# Substitutions in a minibinder against acylphosphatase-2-like

The target is an acylphosphatase-2-like protein from Bilateria.

Target sequence: MATGGKAESKTSVDFEVFGKVQGVFFRKNTQKTALSHGIVGWVKNTSQGTVQGQCQGTESKMKIMKEWLSKVGSKKSRIDNCDFKNERNIQSFEYRSFKITH

Starting binder sequence: NRRRREAKRRELRGKLREGRRYFEQNYASASPEAKAKARLFEAALNDLEMLLAEEVTTEEDLNFYESEHDRHYAAFQRQ

The predicted pose of the binder on its target:
Amino acid sequence: MATGGKAESKTSVDFEVFGKVQGVFFRKNTQKTALSHGIVGWVKNTSQGTVQGQCQGTESKMKIMKEWLSKVGSKKSRIDNCDFKNERNIQSFEYRSFKITH
Amino acid sequence: NRRRREAKRRELRGKLREGRRYFEQNYASASPEAKAKARLFEAALNDLEMLLAEEVTTEEDLNFYESEHDRHYAAFQRQ
């Protein structure tokens, strides 16, 4: 039986971060943090001055990632707010890595 | 290769200077649509400046931020 142990749930969430979050290495540090926790997805700067993206990972790692996005950020950043949307369970990851996009 | 990275950093400092000058000369007169692209270019300029202020950088980081700089610079220039 291939299901003798219980695999941790995988989740997906979309995010948008508001504040002083562009031009402060936020995207690069998002990528580094995501990769260090096995999180896949993407992140980009928006023309509205926010940072937007999607993260997918195991439930425990996603809790760490959401905390980082909402409370920590890059050294020079100031996070005023972080919206999480479309949080859902997924059967498999939809990306192979974590990339900075346009 | 440290020597190649140092040469690349000097090249990028030149791009940063040129990009800042272009931004300063062209932002105020830009249309609202062009200003949106200019803000993305300004963010790329800021990130590149912060990268170059670090004593140690990887070749990967230098290439990434150069690509970001060049892409957003071109997008603003075409306005």
């Amino acid at each position: 039986m291939a299901t003798g142990g219980k695999a941790e749930s995988k989740t997906s969430v979309d995010f948008e971060v508001f504040g002083k979050v562009q031009g402060v290495f936020f995207r690069k540090n998002t990528q580094k943090t995501a990769l260090s926790h096995g999180i896949v997805g993407w992140v980009k700067n928006t023309s509205q001055g926010t940072v937007q993206g999607q993260c997918q990972g195991t439930e425990s790692k996603m809790k760490i990632m959401k905390e980082w996005l909402s409370k920590v950020g890059s050294k020079k950043s100031r996070i005023d707010n972080c919206d999480f949307k479309n949080e859902r369970n997924i059967q498999s990851f939809e990306y192979r890595s974590f990339k900075i996009t346009h | 290769n440290r020597r190649r990275r140092e040469a690349k950093r000097r090249e990028l400092r030149g791009k940063l200077r040129e990009g800042r000058r272009y931004f300063e000369q062209n932002y105020a007169s830009a249309s609202p649509e062009a200003k949106a692209k200019a803000r993305l270019f300004e963010a790329a300029l800021n990130d590149l400046e912060m990268l170059l202020a670090e004593e140690v950088t990887t070749e990967e980081d230098l290439n990434f931020y150069e690509s970001e700089h060049d892409r957003h610079y071109a997008a603003f220039q075409r306005q």

Every structure and every effect on binding described here is computed rather than measured.

## 1. Y65→M

Would Y65→M, in the binder's third helix, hurt how it sticks to the target?

Result: Yes, it is predicted to hurt. Tyrosine rests against F25 in a target loop, and so does methionine, so the contacts alone don't explain the drop. Perhaps a rigid aromatic ring suits that neighbor better than a flexible chain. The starting design remains the parent sequence, the best so far and the basis for the next mutant.

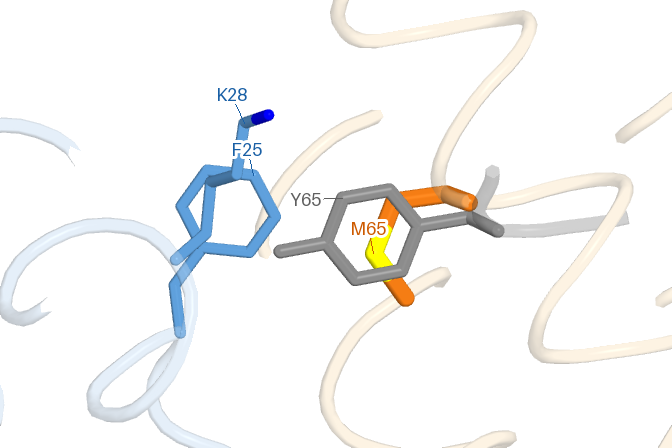
Y65→M beside target F25 and K28, with the old side chain gray, the new one orange and target residues blue. Dashes in these pictures mark polar contacts in a single prediction; the text goes by what most predictions agree on, which may be fewer bonds.

## 2. D47→M + E68→Q

How does D47→M + E68→Q rate as a modification?

Result: Very harmful, most likely. D47, in helix 2, accepts hydrogen bonds from the backbone of target V24 and F25, and both it and E68, in helix 3, form salt bridges with target R27. The mutant cannot be placed reliably on the target, plausibly because that arginine loses its negative partners.

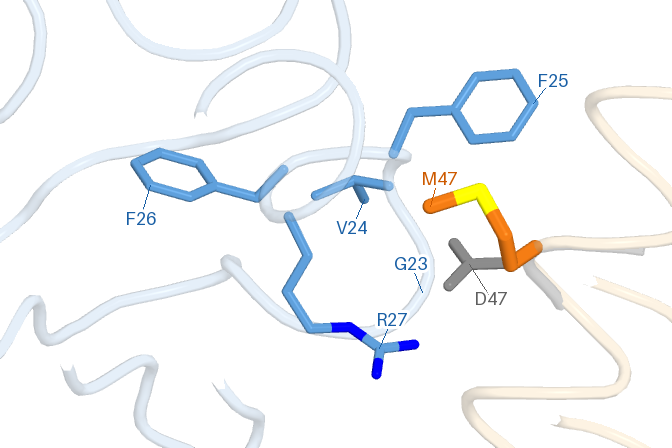
D47→M near target G23 through R27, with the mutant laid onto the parent's pose.

## 3. L51→M + D61→L

Which direction does predicted binding move with L51→M + D61→L?

Result: Downward. Methionine keeps the contact that L51, in helix 2, makes with target F25. In helix 3, leucine cannot maintain D61's salt bridge to target K28, which binder E60 takes over. Packing also lapses between binder D47 and target G23, and between binder Y65 and target F25. Either substitution could be responsible.

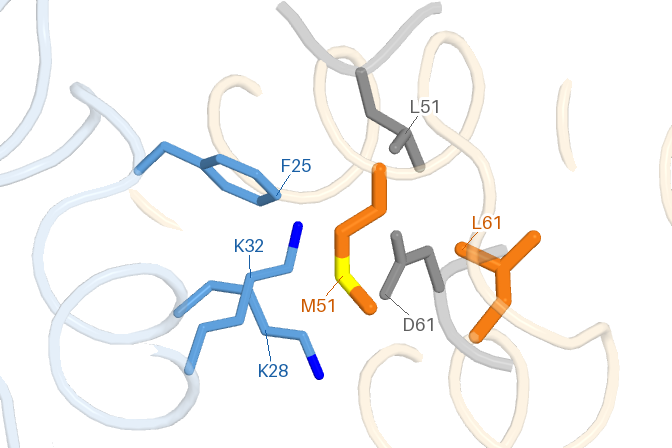
L51→M + D61→L with target F25, K28 and K32.

## 4. L40→V

Does L40→V, in helix 2, reduce binding to the target?

Result: No, it is predicted to increase it greatly. Leucine lies against N45 on a target strand, while the shorter valine finds no lasting partner. Elsewhere, binder E54 gains contact with target F25 and a salt bridge to K32, and binder E60 pairs with target K99. Some packing against target Q22, K76 and H102 is lost. The gain may therefore come from the binder settling differently. V40 enters the parent sequence.

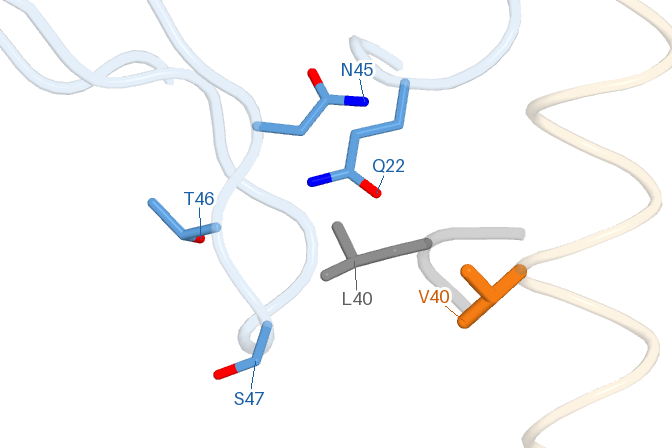
L40→V with target Q22, N45, T46 and S47.

## 5. D47→E

After D47→E, is binding expected to go down?

Result: Yes, it goes down in the prediction. The longer acid keeps the salt bridge to target R27 and the backbone hydrogen bond to F25, but loses the bond to V24. The contacts just gained by binder E54 and E60 vanish, and the earlier packing returns. The extra length seems to disturb the arrangement adopted with V40.

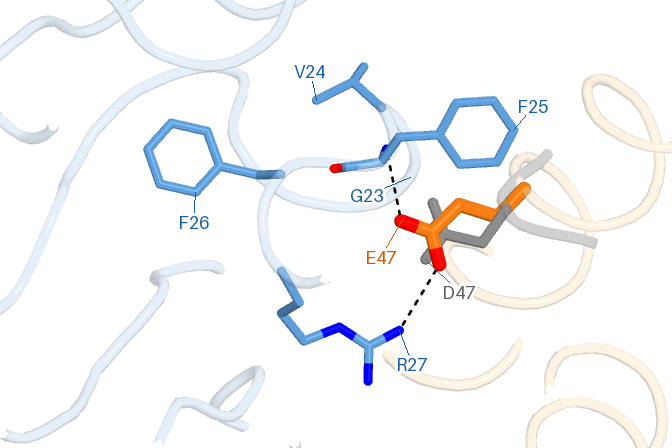
D47→E beside target G23 through R27.

## 6. E54→D + E68→M

Should E54→D + E68→M be avoided?

Result: Yes, predicted binding drops sharply. In the parent, E54 reaches from a binder loop to target F25 and K32, while E68 pairs with target R27. The mutant yields no trustworthy complex. Shortening one acid and removing the other's charge could both matter.

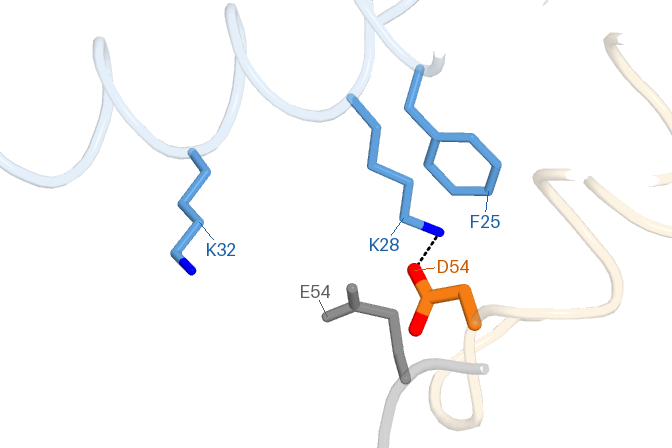
E54→D with target F25, K28 and K32.

## 7. R71→Y

Would R71→Y, in helix 3, hurt the binder's hold?

Result: Yes, on this parent it is predicted to hurt. Arginine hydrogen-bonds to target H102, whereas tyrosine only leans against it. Packing appears at target Q22, S47 and K76, but binder E54 and E60 again lose their salt bridges, which may outweigh those gains.

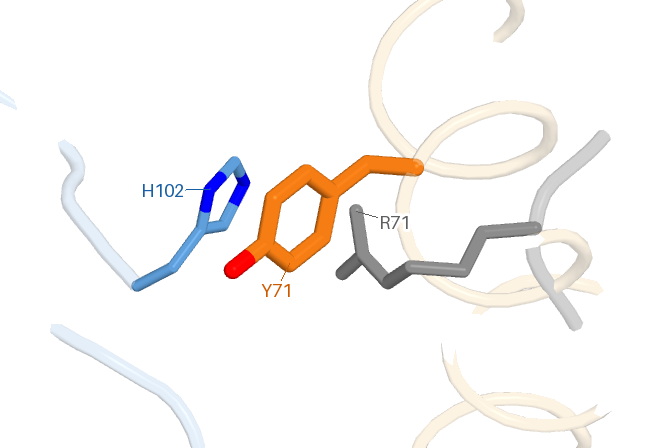
R71→Y beside target H102.

## 8. Y65→R

How should we rate Y65→R?

Result: Severely harmful, most likely. In this parent Y65 only grazes target F25, R27, K28 and I100, yet with arginine the binder's placement becomes uncertain. A reasonable inference is repulsion from the positive charges of target R27 and K28. Even a lightly engaged position can be selective.

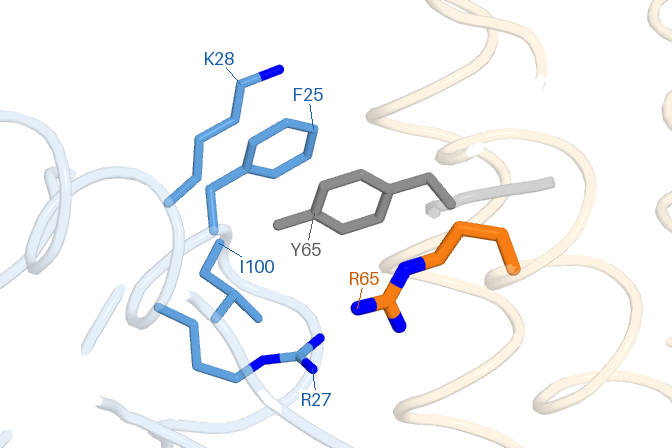
Y65→R among target F25, R27, K28 and I100.

## 9. Y65→L + E68→T

Which way does computed binding move with Y65→L + E68→T?

Result: Steeply downward. Leucine removes the ring at the binder's lightly engaged position 65, and threonine lacks the charge and reach that let E68 pair with target R27. No dependable bound structure emerges, so we cannot inspect the new contacts or divide the blame.

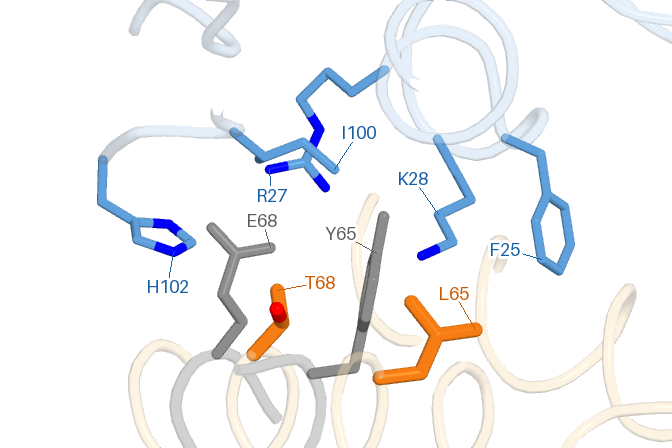
Y65→L + E68→T with target F25, R27, K28, I100 and H102.

## 10. V40→L + D47→E

Does V40→L + D47→E reduce binding?

Result: No, it is expected to increase it. The restored leucine meets target N45 and S47, and E47 hydrogen-bonds to the backbone of both target V24 and F25 while pairing with R27. Binder A43 regains target Q22, although binder E54 and E60 give up their links to target K32 and K99.

Compare mutant 5, which differs only in having valine at position 40. Glutamate is unfavorable with valine but favorable with leucine, which suggests that these positions jointly determine how helix 2 sits. Both substitutions are carried forward.

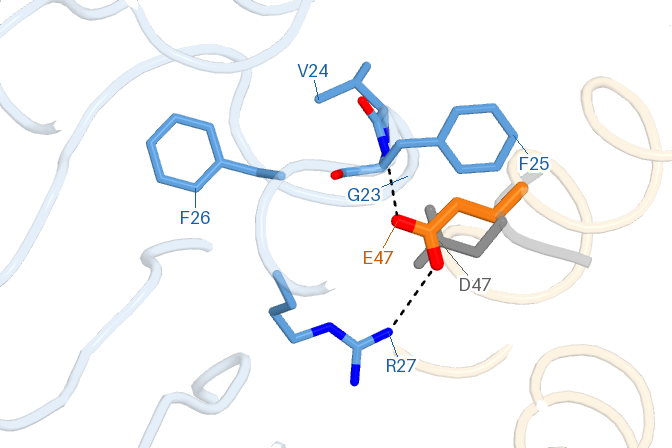
D47→E against target G23 through R27.

## 11. R71→Y

With L40 and E47 in place, does binding go down after R71→Y?

Result: No, it is predicted to go up instead. Arginine both touches and hydrogen-bonds to target H102, and tyrosine keeps only the packing, so the contacts offer no clear reason for the gain. A ring against histidine may be favorable here, where the salt bridges lost in mutant 7 are already absent. Y71 joins the parent sequence.

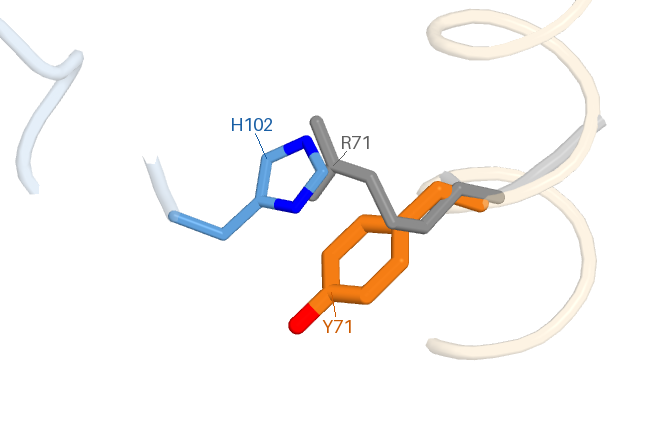
R71→Y next to target H102.

## 12. E47→S + Y71→H

Should we avoid E47→S + Y71→H?

Result: Yes, modelled binding drops. Serine still touches target F25 but loses the backbone hydrogen bonds and the salt bridge to R27. Histidine adds a hydrogen bond to target H102, and binder R39 gains one to the backbone of target S47. These additions apparently fail to make up for the missing acid.

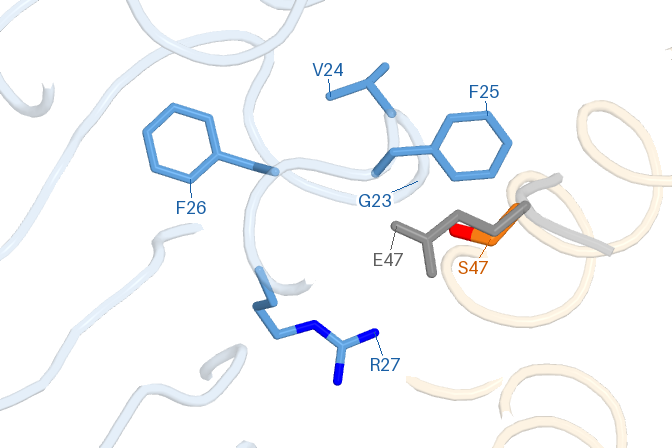
E47→S with target G23 through R27.

## 13. M50→Q

Would M50→Q, in helix 2, hurt how the binder sticks?

Result: No, the prediction shows no real effect. Methionine lies against target V24, F25 and K76. Glutamine keeps the F25 contact and hydrogen-bonds to the backbone of target G23, seemingly an even exchange of nonpolar contact for a polar bond. The parent keeps M50.

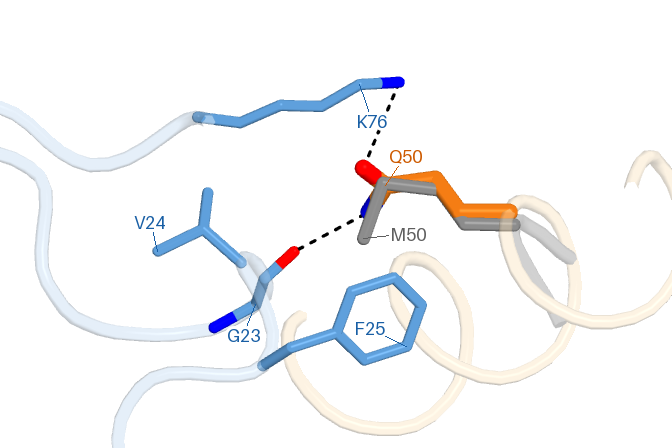
M50→Q with target G23, V24, F25 and K76.

## 14. L40→H + Y71→S

How does L40→H + Y71→S rate for binding?

Result: Very harmful, by the prediction. Histidine retains leucine's contact with target N45 but loses S47, and the small serine hardly reaches target H102, where tyrosine rests in the parent. Thinner packing at both sites is a plausible cause, though neither substitution is tested alone.

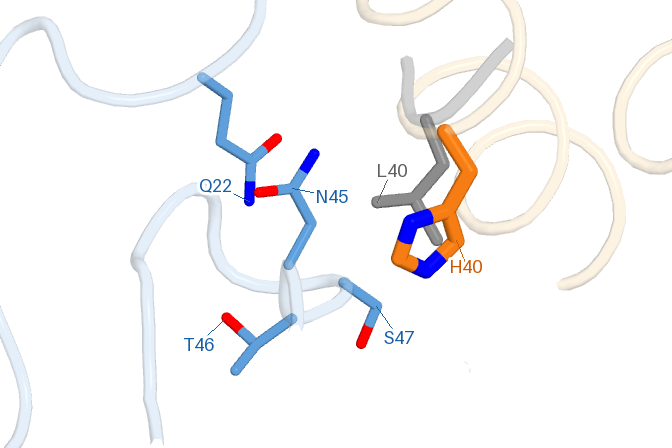
L40→H with target Q22, N45, T46 and S47.

## 15. E68→F + Y71→F

Where does predicted binding go with E68→F + Y71→F?

Result: Far downward. F68 spreads over target I100, T101 and H102, but gives up glutamate's salt bridge to target R27 and hydrogen bond to H102. F71 touches that histidine as tyrosine does. The lost charge is the likelier culprit, although the missing tyrosine hydroxyl may contribute.

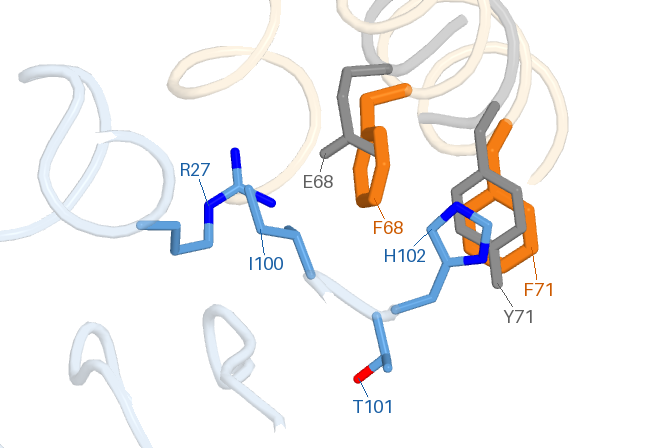
E68→F + Y71→F with target R27, I100, T101 and H102.

## 16. E47→T

Does E47→T reduce binding to the target?

Result: Yes, a large reduction is predicted. Threonine still sits against target G23 and F25, but the backbone hydrogen bonds and the salt bridge to R27 are gone. Because this substitution comes alone, it is the clearest evidence that the acid's polar interactions matter more than simply filling the space.

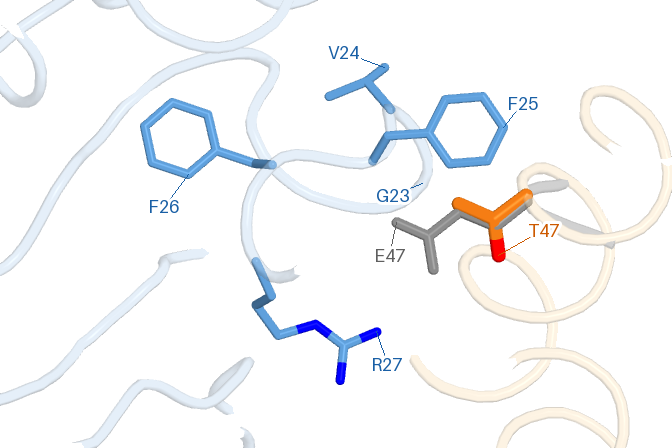
E47→T beside target G23 through R27.

## 17. E47→I + H72→L

Is E47→I + H72→L something to avoid?

Result: Yes, computed binding falls a long way, and the mutant has no convincing position on the target. Isoleucine's side chain can supply none of E47's polar bonds, while H72, in helix 3, merely brushes target H102. Given mutant 16, losing the acid may be explanation enough.

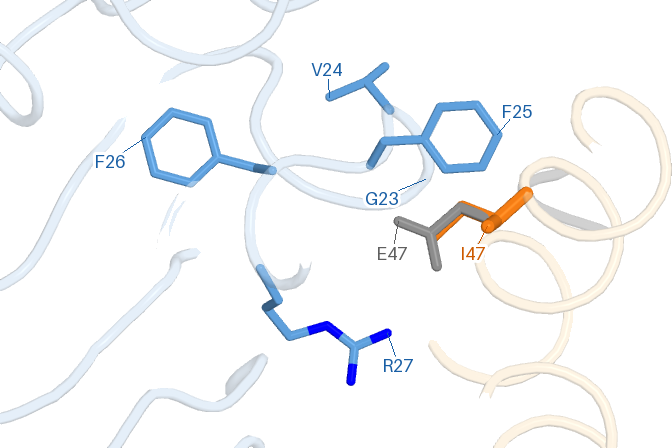
E47→I near target G23 through R27, with the mutant overlaid on the parent's pose.

## 18. L40→F + E47→D

After L40→F + E47→D, is binding expected to go down?

Result: Yes, it is predicted to go down a great deal. Phenylalanine adds target T46 to leucine's contacts with N45 and S47, and aspartate keeps all of glutamate's partners, so the contacts don't account for the loss. A bulkier residue paired with a shorter acid may seat helix 2 less well.

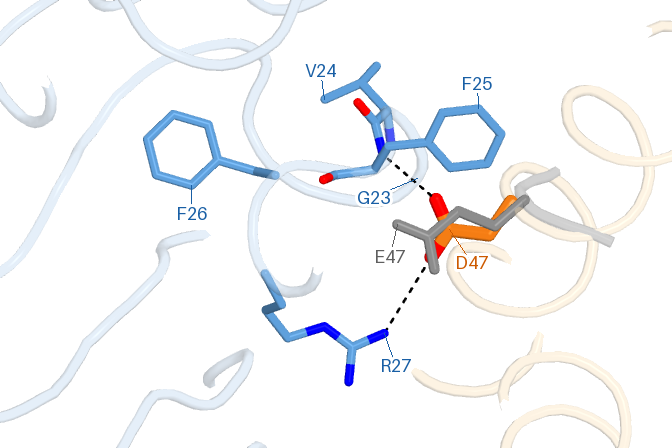
E47→D with target G23 through R27.

## What this target wants

The best design overall is mutant 11. It differs from the start by D47→E + R71→Y, has a confidently modelled interface, and is predicted to bind far better.

Final binder sequence: NRRRREAKRRELRGKLREGRRYFEQNYASASPEAKAKARLFEAALNELEMLLAEEVTTEEDLNFYESEHDYHYAAFQRQ

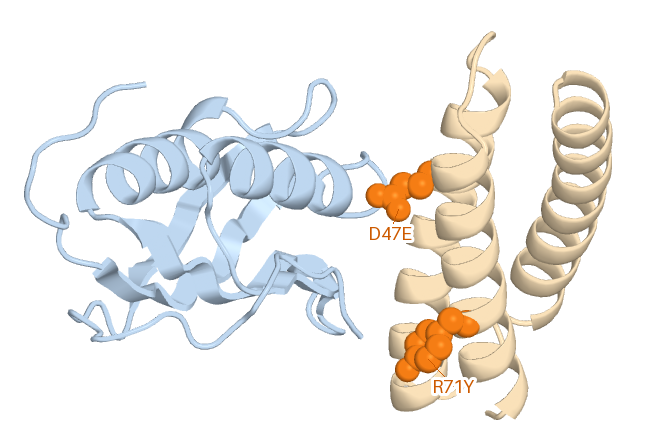
The final complex, with the target pale blue, the binder pale orange and the side chains from D47→E + R71→Y as orange spheres.

Above all, the predictions favor an acid at binder position 47, where it can bond to the backbone of target V24 and F25 and pair with R27. Its length should be chosen together with binder position 40. Aspartate suits valine there, glutamate with leucine does best, and the mutants carrying histidine or phenylalanine at 40, each alongside another substitution, fare poorly.

On helix 3, they favor E68 as another partner for target R27. Every mutant lacking it does far worse, though each also carries a second substitution. They prefer tyrosine at binder position 65, near target F25, and at 71, against target H102, the latter in the company of L40 and E47. Binder position 50 accepts methionine or glutamine.

The predictions argue against removing the charge at binder position 47 or 68, putting a positive side chain at 65, or assuming that a substitution behaves the same way in every parent sequence.